Researcher: How can a nanobody cover exposed hydrophobic side chains while also satisfying the charges right beside them? This site, on a transposon-transfer assisting protein from Clostridia, presents both.

Target: MGFTMEETGFMAVFDISGRSRLLSGIRESLPDLREPEMKELANSVLHRLEAMTDQELAALDLAPGYDF

Starting nanobody: QVQLVESGGGLVRPGGSLRLSCAASGSIGKILVMGWYRQAPGKQRELVARISVISFIKYADSVKGRFTISRDNAKNAVYLQMNSLKPEDTAVYYCNADLRQGRIYEYWGQGTQVTVSS

Structure prediction before any mutation:
Amino acid sequence: MGFTMEETGFMAVFDISGRSRLLSGIRESLPDLREPEMKELANSVLHRLEAMTDQELAALDLAPGYDF
Amino acid sequence: QVQLVESGGGLVRPGGSLRLSCAASGSIGKILVMGWYRQAPGKQRELVARISVISFIKYADSVKGRFTISRDNAKNAVYLQMNSLKPEDTAVYYCNADLRQGRIYEYWGQGTQVTVSS
Repeated sequence: MGFTMEETGFMAVFDISGRSRLLSGIRESLPDLREPEMKELANSVLHRLEAMTDQELAALDLAPGYDF
Repeated sequence: QVQLVESGGGLVRPGGSLRLSCAASGSIGKILVMGWYRQAPGKQRELVARISVISFIKYADSVKGRFTISRDNAKNAVYLQMNSLKPEDTAVYYCNADLRQGRIYEYWGQGTQVTVSS
């Protein structure tokens, strides 16, 4: 089970090189998100990341093309 | 330094069309949201349209079906196609963006005047 296209697009705004860095980036930015849809998406991503291991995340093929 | 530069405003008759452009330049980081707000004399600034990094689009009710927002990721730009313009659309239109450069910061353009008059 991987992330949705919306989730991967959102994650690409952050450092996706590691689970801890990604979690930290999203958590740090959460208070700055002004759009309800973005807040909901961020929380969804956080819950999924918190529920997996570093190895599980590293095994996923996240879409790198969203990082422009 | 980040700059948002608007263009495309002007004077147009009711029922006419205009296309606004806004480009982000400088050390912009990652774009989360870009869009347009407007302010008419004596009124508060209001959302017109916005588009997010995941292509979620929101329009003010008063412009739905008449205005279309779009993005060009290669140019870090957002566009607002405004059709069926009404005198009530007369306002200064401001480009707005949320950019991530470590933290997320909000930026505004200087504004471009749109006047719809007979």

Modeller: Target V13, F14 and M38 offer nonpolar surface, bordered by the charged D32, R34, E35 and E37. All structures and binding effects here come from computation, not experiment. Numbering runs sequentially along each chain, without an antibody scheme.

Researcher: Take binder S52T/R100Y/R103K. In CDR2, S52 grazes target M38. In CDR3, R100 contacts target V13 and F14 and hydrogen-bonds to V13's backbone, while R103 salt-bridges target D32.

Modeller: Predicted affinity rises sharply, making this mutant the running best. T52 settles against target M38, Y100 covers target V13 and F14, and K103 has no lasting partner. Better nonpolar packing may outweigh the lost polar bonds, though no single mutation can take credit.

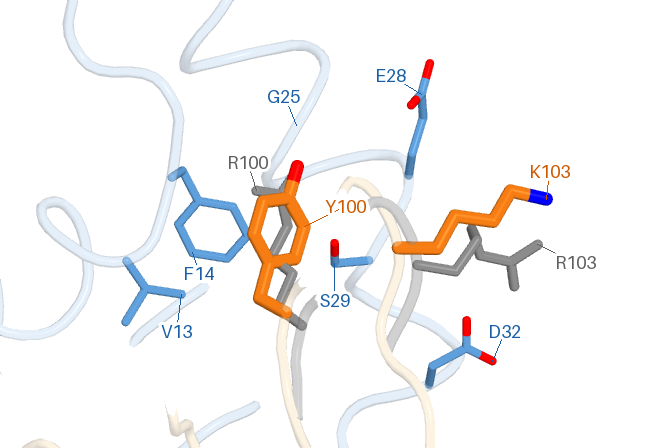
R100Y/R103K near target V13, F14 and D32, with old side chains gray, new ones orange and target residues blue. Throughout, dashed lines are the polar contacts of just the one model drawn; the text follows the consensus of the predictions, so the two can differ.

Researcher: What about F56S? This CDR2 ring lies against target E37.

Modeller: It is expected to help and is carried forward. Serine hydrogen-bonds to target E37, and binder M34 gains contact with target F68. A small hydroxyl probably suits the carboxylate better than a phenyl ring does.

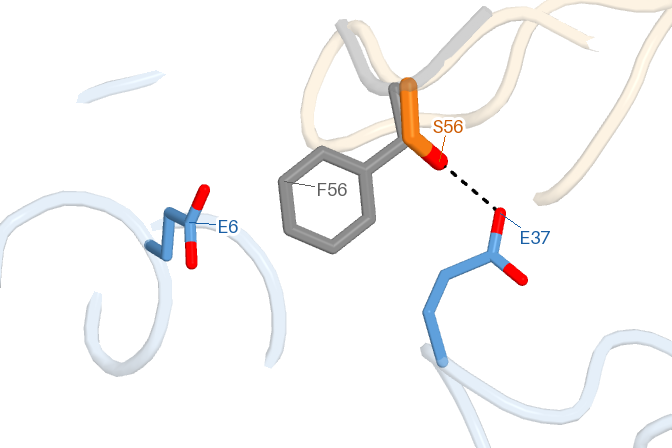
F56S beside target E6 and E37.

Researcher: And T52S/V53M/S55G in CDR2? T52 touches target M38, V53 touches target V13 and M38, and S55 has no stable partner.

Modeller: This mutant is predicted to bind much more weakly. S52 only skims the surface, M53 adds target F10, G55 stays unengaged, and binder S56 loses its packing against target E37. The loop may fit less snugly.

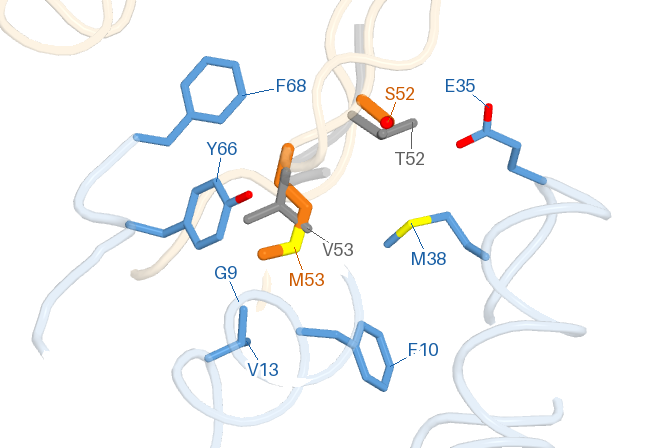
V53M/T52S near target F10, V13 and M38.

Researcher: S56N replaces the serine that hydrogen-bonds to target E37. What follows?

Modeller: Predicted affinity falls. Asparagine still touches target E37 but lacks the hydrogen bond, suggesting that reach and geometry matter beyond polarity.

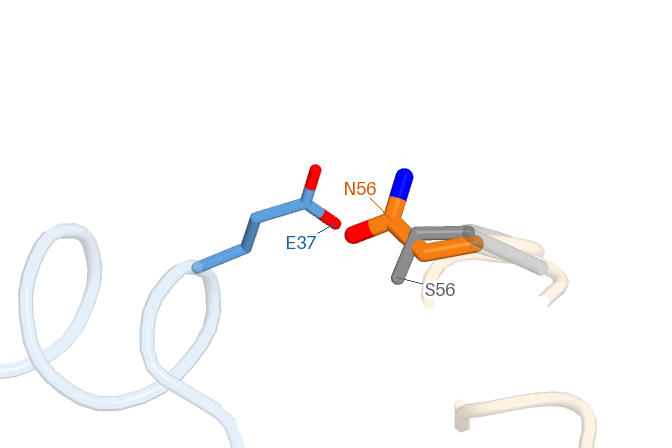
S56N beside target E37.

Researcher: Consider I31V/L32F/T52G. In CDR1, I31 meets target F68, and L32 meets target V13 and M38. Binder T52 also rests on that methionine.

Modeller: The expected result is a far weaker binder, with no reliable bound arrangement, so contacts cannot explain the loss.

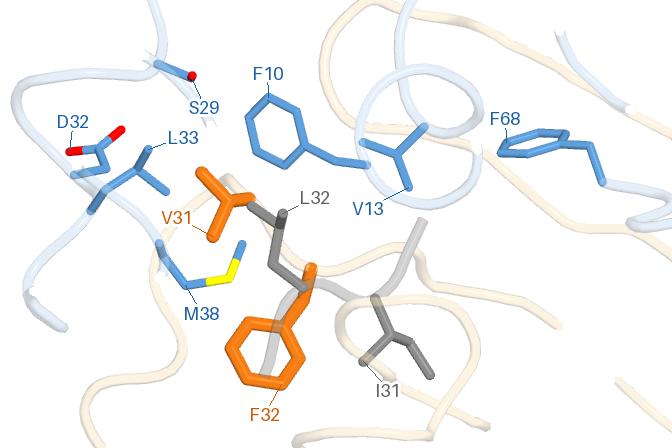
L32F/I31V with target V13, M38 and F68.

Researcher: How does R50H fare? This CDR2 arginine salt-bridges target E35 and E37.

Modeller: It is expected to hurt. Histidine hydrogen-bonds to target E35, but both bridges disappear, and binder S56 lets go of target E37. The acidic pair probably favors a long, positive side chain.

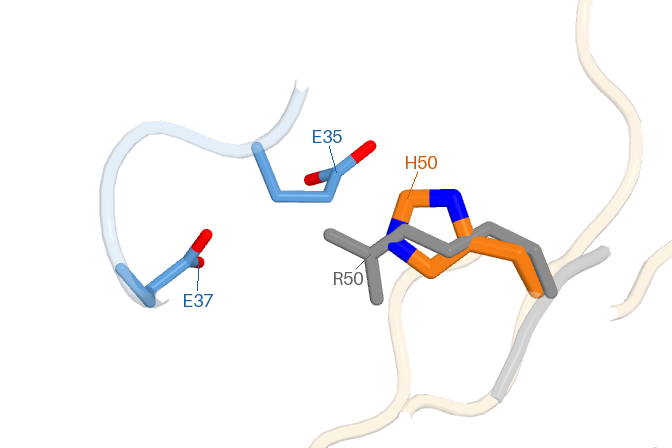
R50H near target E35 and E37.

Researcher: What does V53M do alone, replacing the valine against target V13 and M38?

Modeller: Predicted affinity falls. Methionine keeps those partners and adds target F10 and Y66, but binder L32 loses target M38. The longer chain may disturb its neighbors' fit.

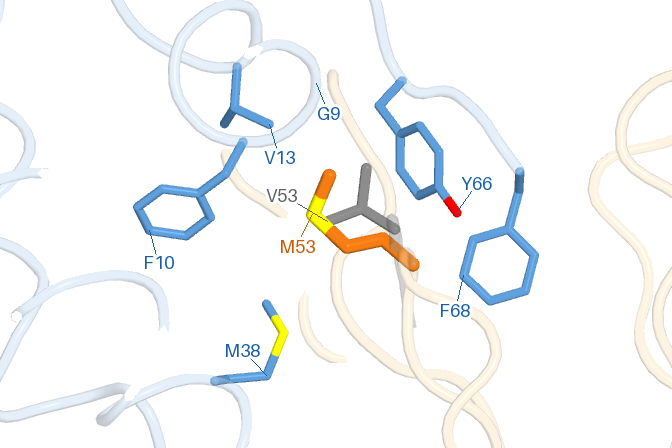
V53M among target F10, V13, M38 and Y66.

Researcher: And Y100T, where the ring covers target V13 and F14?

Modeller: That mutant is predicted to bind far more weakly. Threonine loses target F14 and only brushes V13, probably being too short to span the patch.

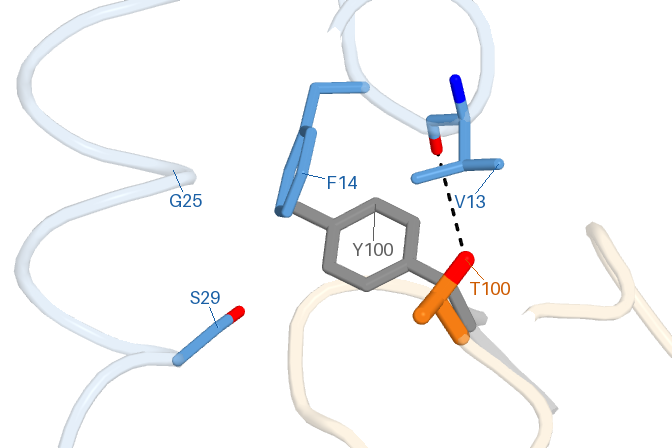
Y100T near target V13 and F14.

Researcher: Take M34W/V53K/Y100N. M34 in CDR1 contacts target F68, V53 contacts target V13 and M38, and Y100 contacts target V13 and F14.

Modeller: Predicted affinity falls steeply, and no dependable complex emerges. Bulk, charge and polarity at nonpolar contacts could each contribute.

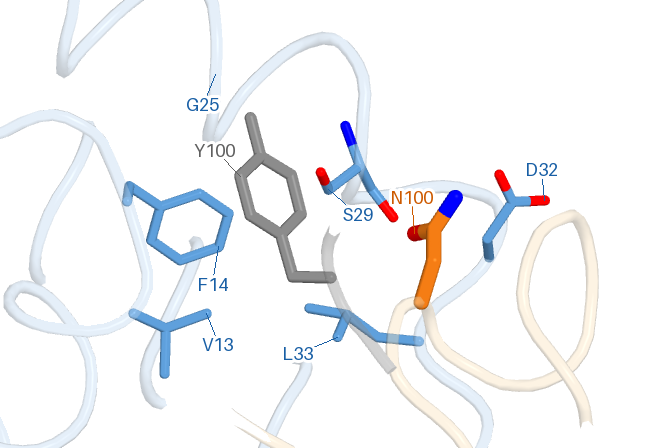
Y100N near target V13 and F14, with the mutant laid onto the earlier design's pose.

Researcher: What of I31V/N96D/D98E? I31 touches target F68. In CDR3, N96 hydrogen-bonds to target R34, and D98 salt-bridges it while lying near target E35.

Modeller: Together they are expected to hurt. Yet V31 retains target F68, and both acids bridge target R34, with E98 still near target E35. The contacts offer no clear explanation, although crowded negative charge might matter.

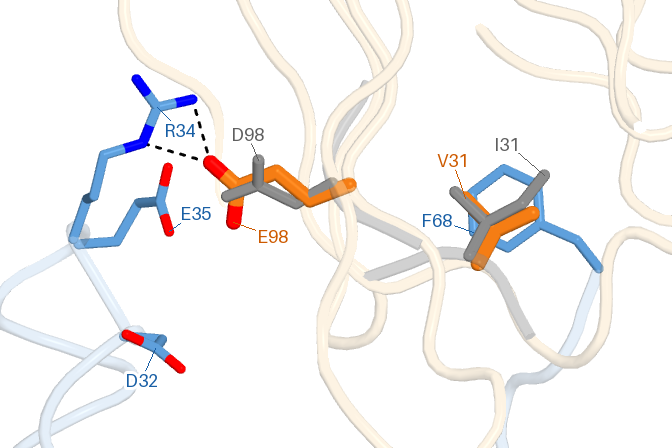
D98E/I31V with target R34, E35 and F68.

Researcher: Suppose R50N replaces the arginine bridging target E35 and E37.

Modeller: A weaker binder is expected. Asparagine hydrogen-bonds to target E35, which also gains a salt bridge from binder K58. As with histidine, the new bonds apparently cannot replace arginine's charge and reach.

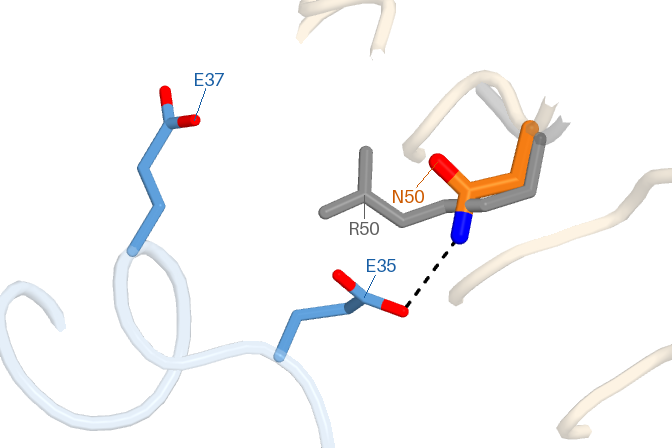
R50N beside target E35 and E37.

Researcher: How about Y100M, exchanging the ring on target V13 and F14?

Modeller: Predicted affinity is about unchanged, so the running best keeps tyrosine. Methionine reaches both partners, suggesting that a large, uncharged side chain with nonpolar surface matters more than aromaticity.

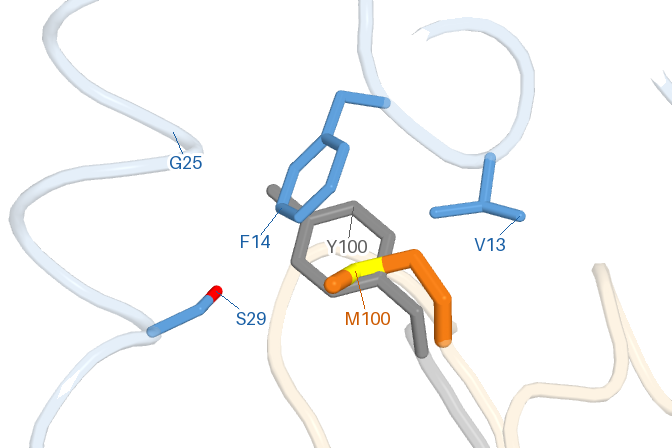
Y100M near target V13 and F14.

Researcher: V33A trims a CDR1 valine resting against target E35. What happens?

Modeller: This mutant is predicted to bind more tightly and becomes the running best. Alanine hardly meets target E35, which binder T52 now contacts. Binder N73 shifts a hydrogen bond from the backbone of target D67 to that of F68, while binder R50 loses its bridge to target E37. Less bulk may let the interface settle differently.

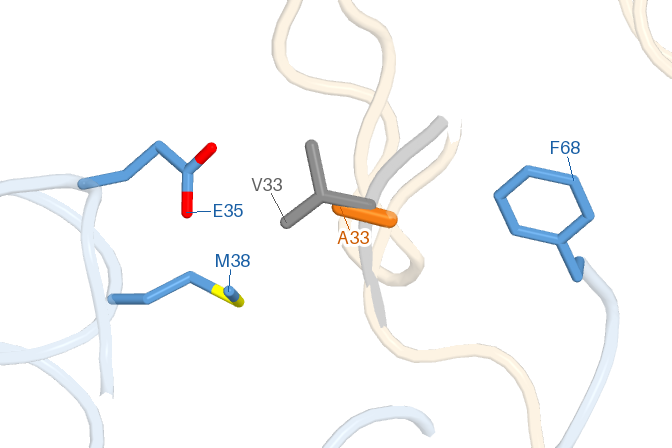
V33A with target E35, M38 and F68.

Researcher: And I104L, where CDR3 lies against target S29 and D32?

Modeller: It is expected to make little difference, and isoleucine stays. Leucine keeps both contacts, so either branching pattern seems acceptable.

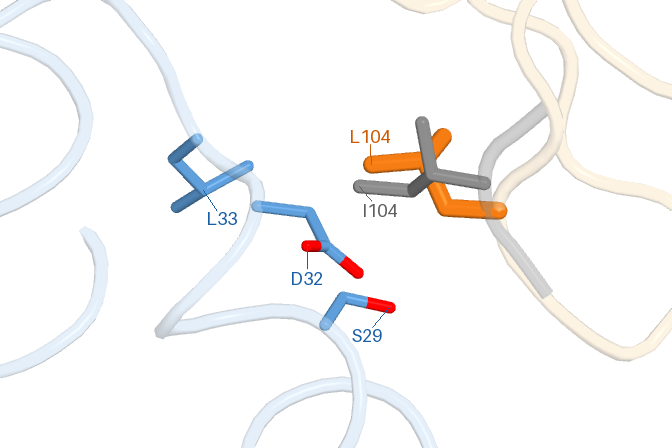
I104L beside target S29, D32 and L33.

Researcher: Consider K30F. This CDR1 lysine lies along target V13 and Y66 and hydrogen-bonds to the backbone of target A12.

Modeller: Predicted affinity falls sharply. Phenylalanine keeps both packing partners but cannot donate that hydrogen bond, a likely cause despite added contacts elsewhere.

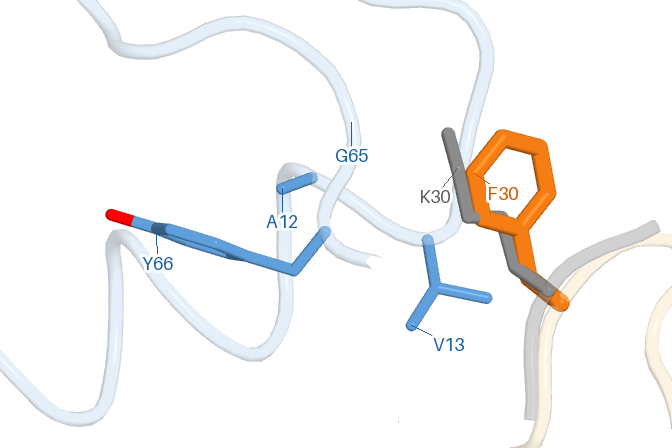
K30F near target A12, V13 and Y66.

Researcher: What about L32G/D98S/I104L? L32 touches target V13, L33 and M38, D98 bridges target R34, and I104 meets target S29 and D32.

Modeller: The combination is expected to hurt greatly, leaving the nanobody's placement uncertain. Since I104L alone is about neutral, losing the leucine at 32, the charge at 98, or both is probably responsible.

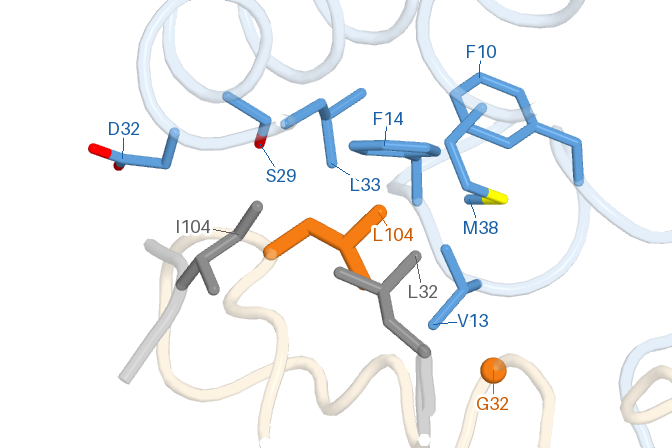
I104L/L32G with target V13, S29, D32 and M38.

Researcher: And I31V/L32Y/D98E? I31 touches target F68, and its backbone hydrogen-bonds to target Y66. L32 sits against target V13, L33 and M38, and D98 pairs with target R34.

Modeller: A much weaker binder is expected. V31 merely grazes target V13, Y32 trades target V13 for F10 and a hydrogen bond to E35, and E98 keeps the salt bridge. Binder K30 and M34 lose target Y66 and F68 respectively, suggesting that CDR1 is displaced, though no mutation is isolated.

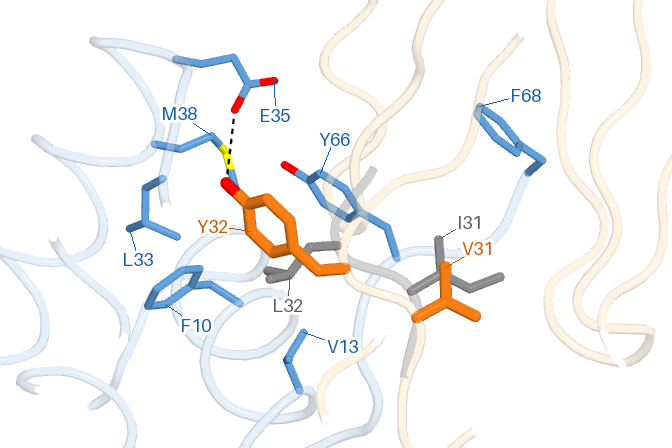
L32Y/I31V among target F10, V13, E35 and F68.

Researcher: Which design comes out best overall?

Modeller: The one carrying V33A/S52T/F56S/R100Y/R103K, which is predicted to bind far more tightly than the start, with a confidently modelled interface.

Final nanobody: QVQLVESGGGLVRPGGSLRLSCAASGSIGKILAMGWYRQAPGKQRELVARITVISSIKYADSVKGRFTISRDNAKNAVYLQMNSLKPEDTAVYYCNADLYQGKIYEYWGQGTQVTVSS

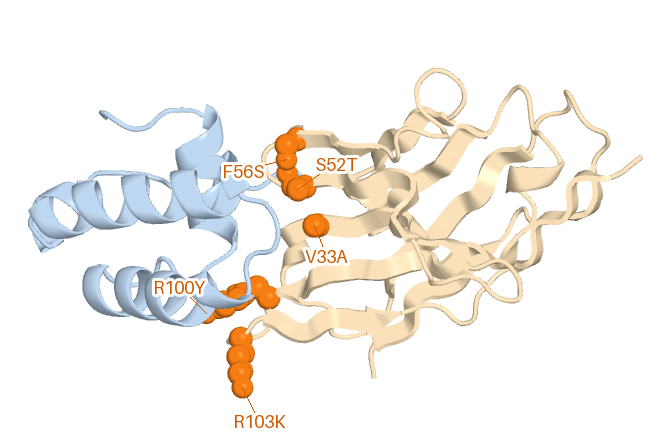
The whole final complex, with the target pale blue, the binder pale orange and side chains that differ from the start as orange spheres.

Researcher: What does this target want from a binder?

Modeller: The predictions favor closely fitted nonpolar contacts: binder L32, T52, V53 and I54 across the patch around target V13 and M38, and binder I31 and M34 against target F68. Tyrosine or methionine suits position 100, over target V13 and F14, and isoleucine or leucine suits 104.

Around these, they favor precise polar partners: binder K30 for the backbone of target A12, R50 for target E35, S56 for target E37, and D98 and E106 for target R34. Framework R71 and N73 hold target D67 and F68, and a small alanine suits binder position 33.

They argue against short polar residues at 50 or 100, phenylalanine at 30, phenylalanine or asparagine at 56, and methionine at 53. Replacing binder L32 also looks risky, although that evidence comes only from combined mutations.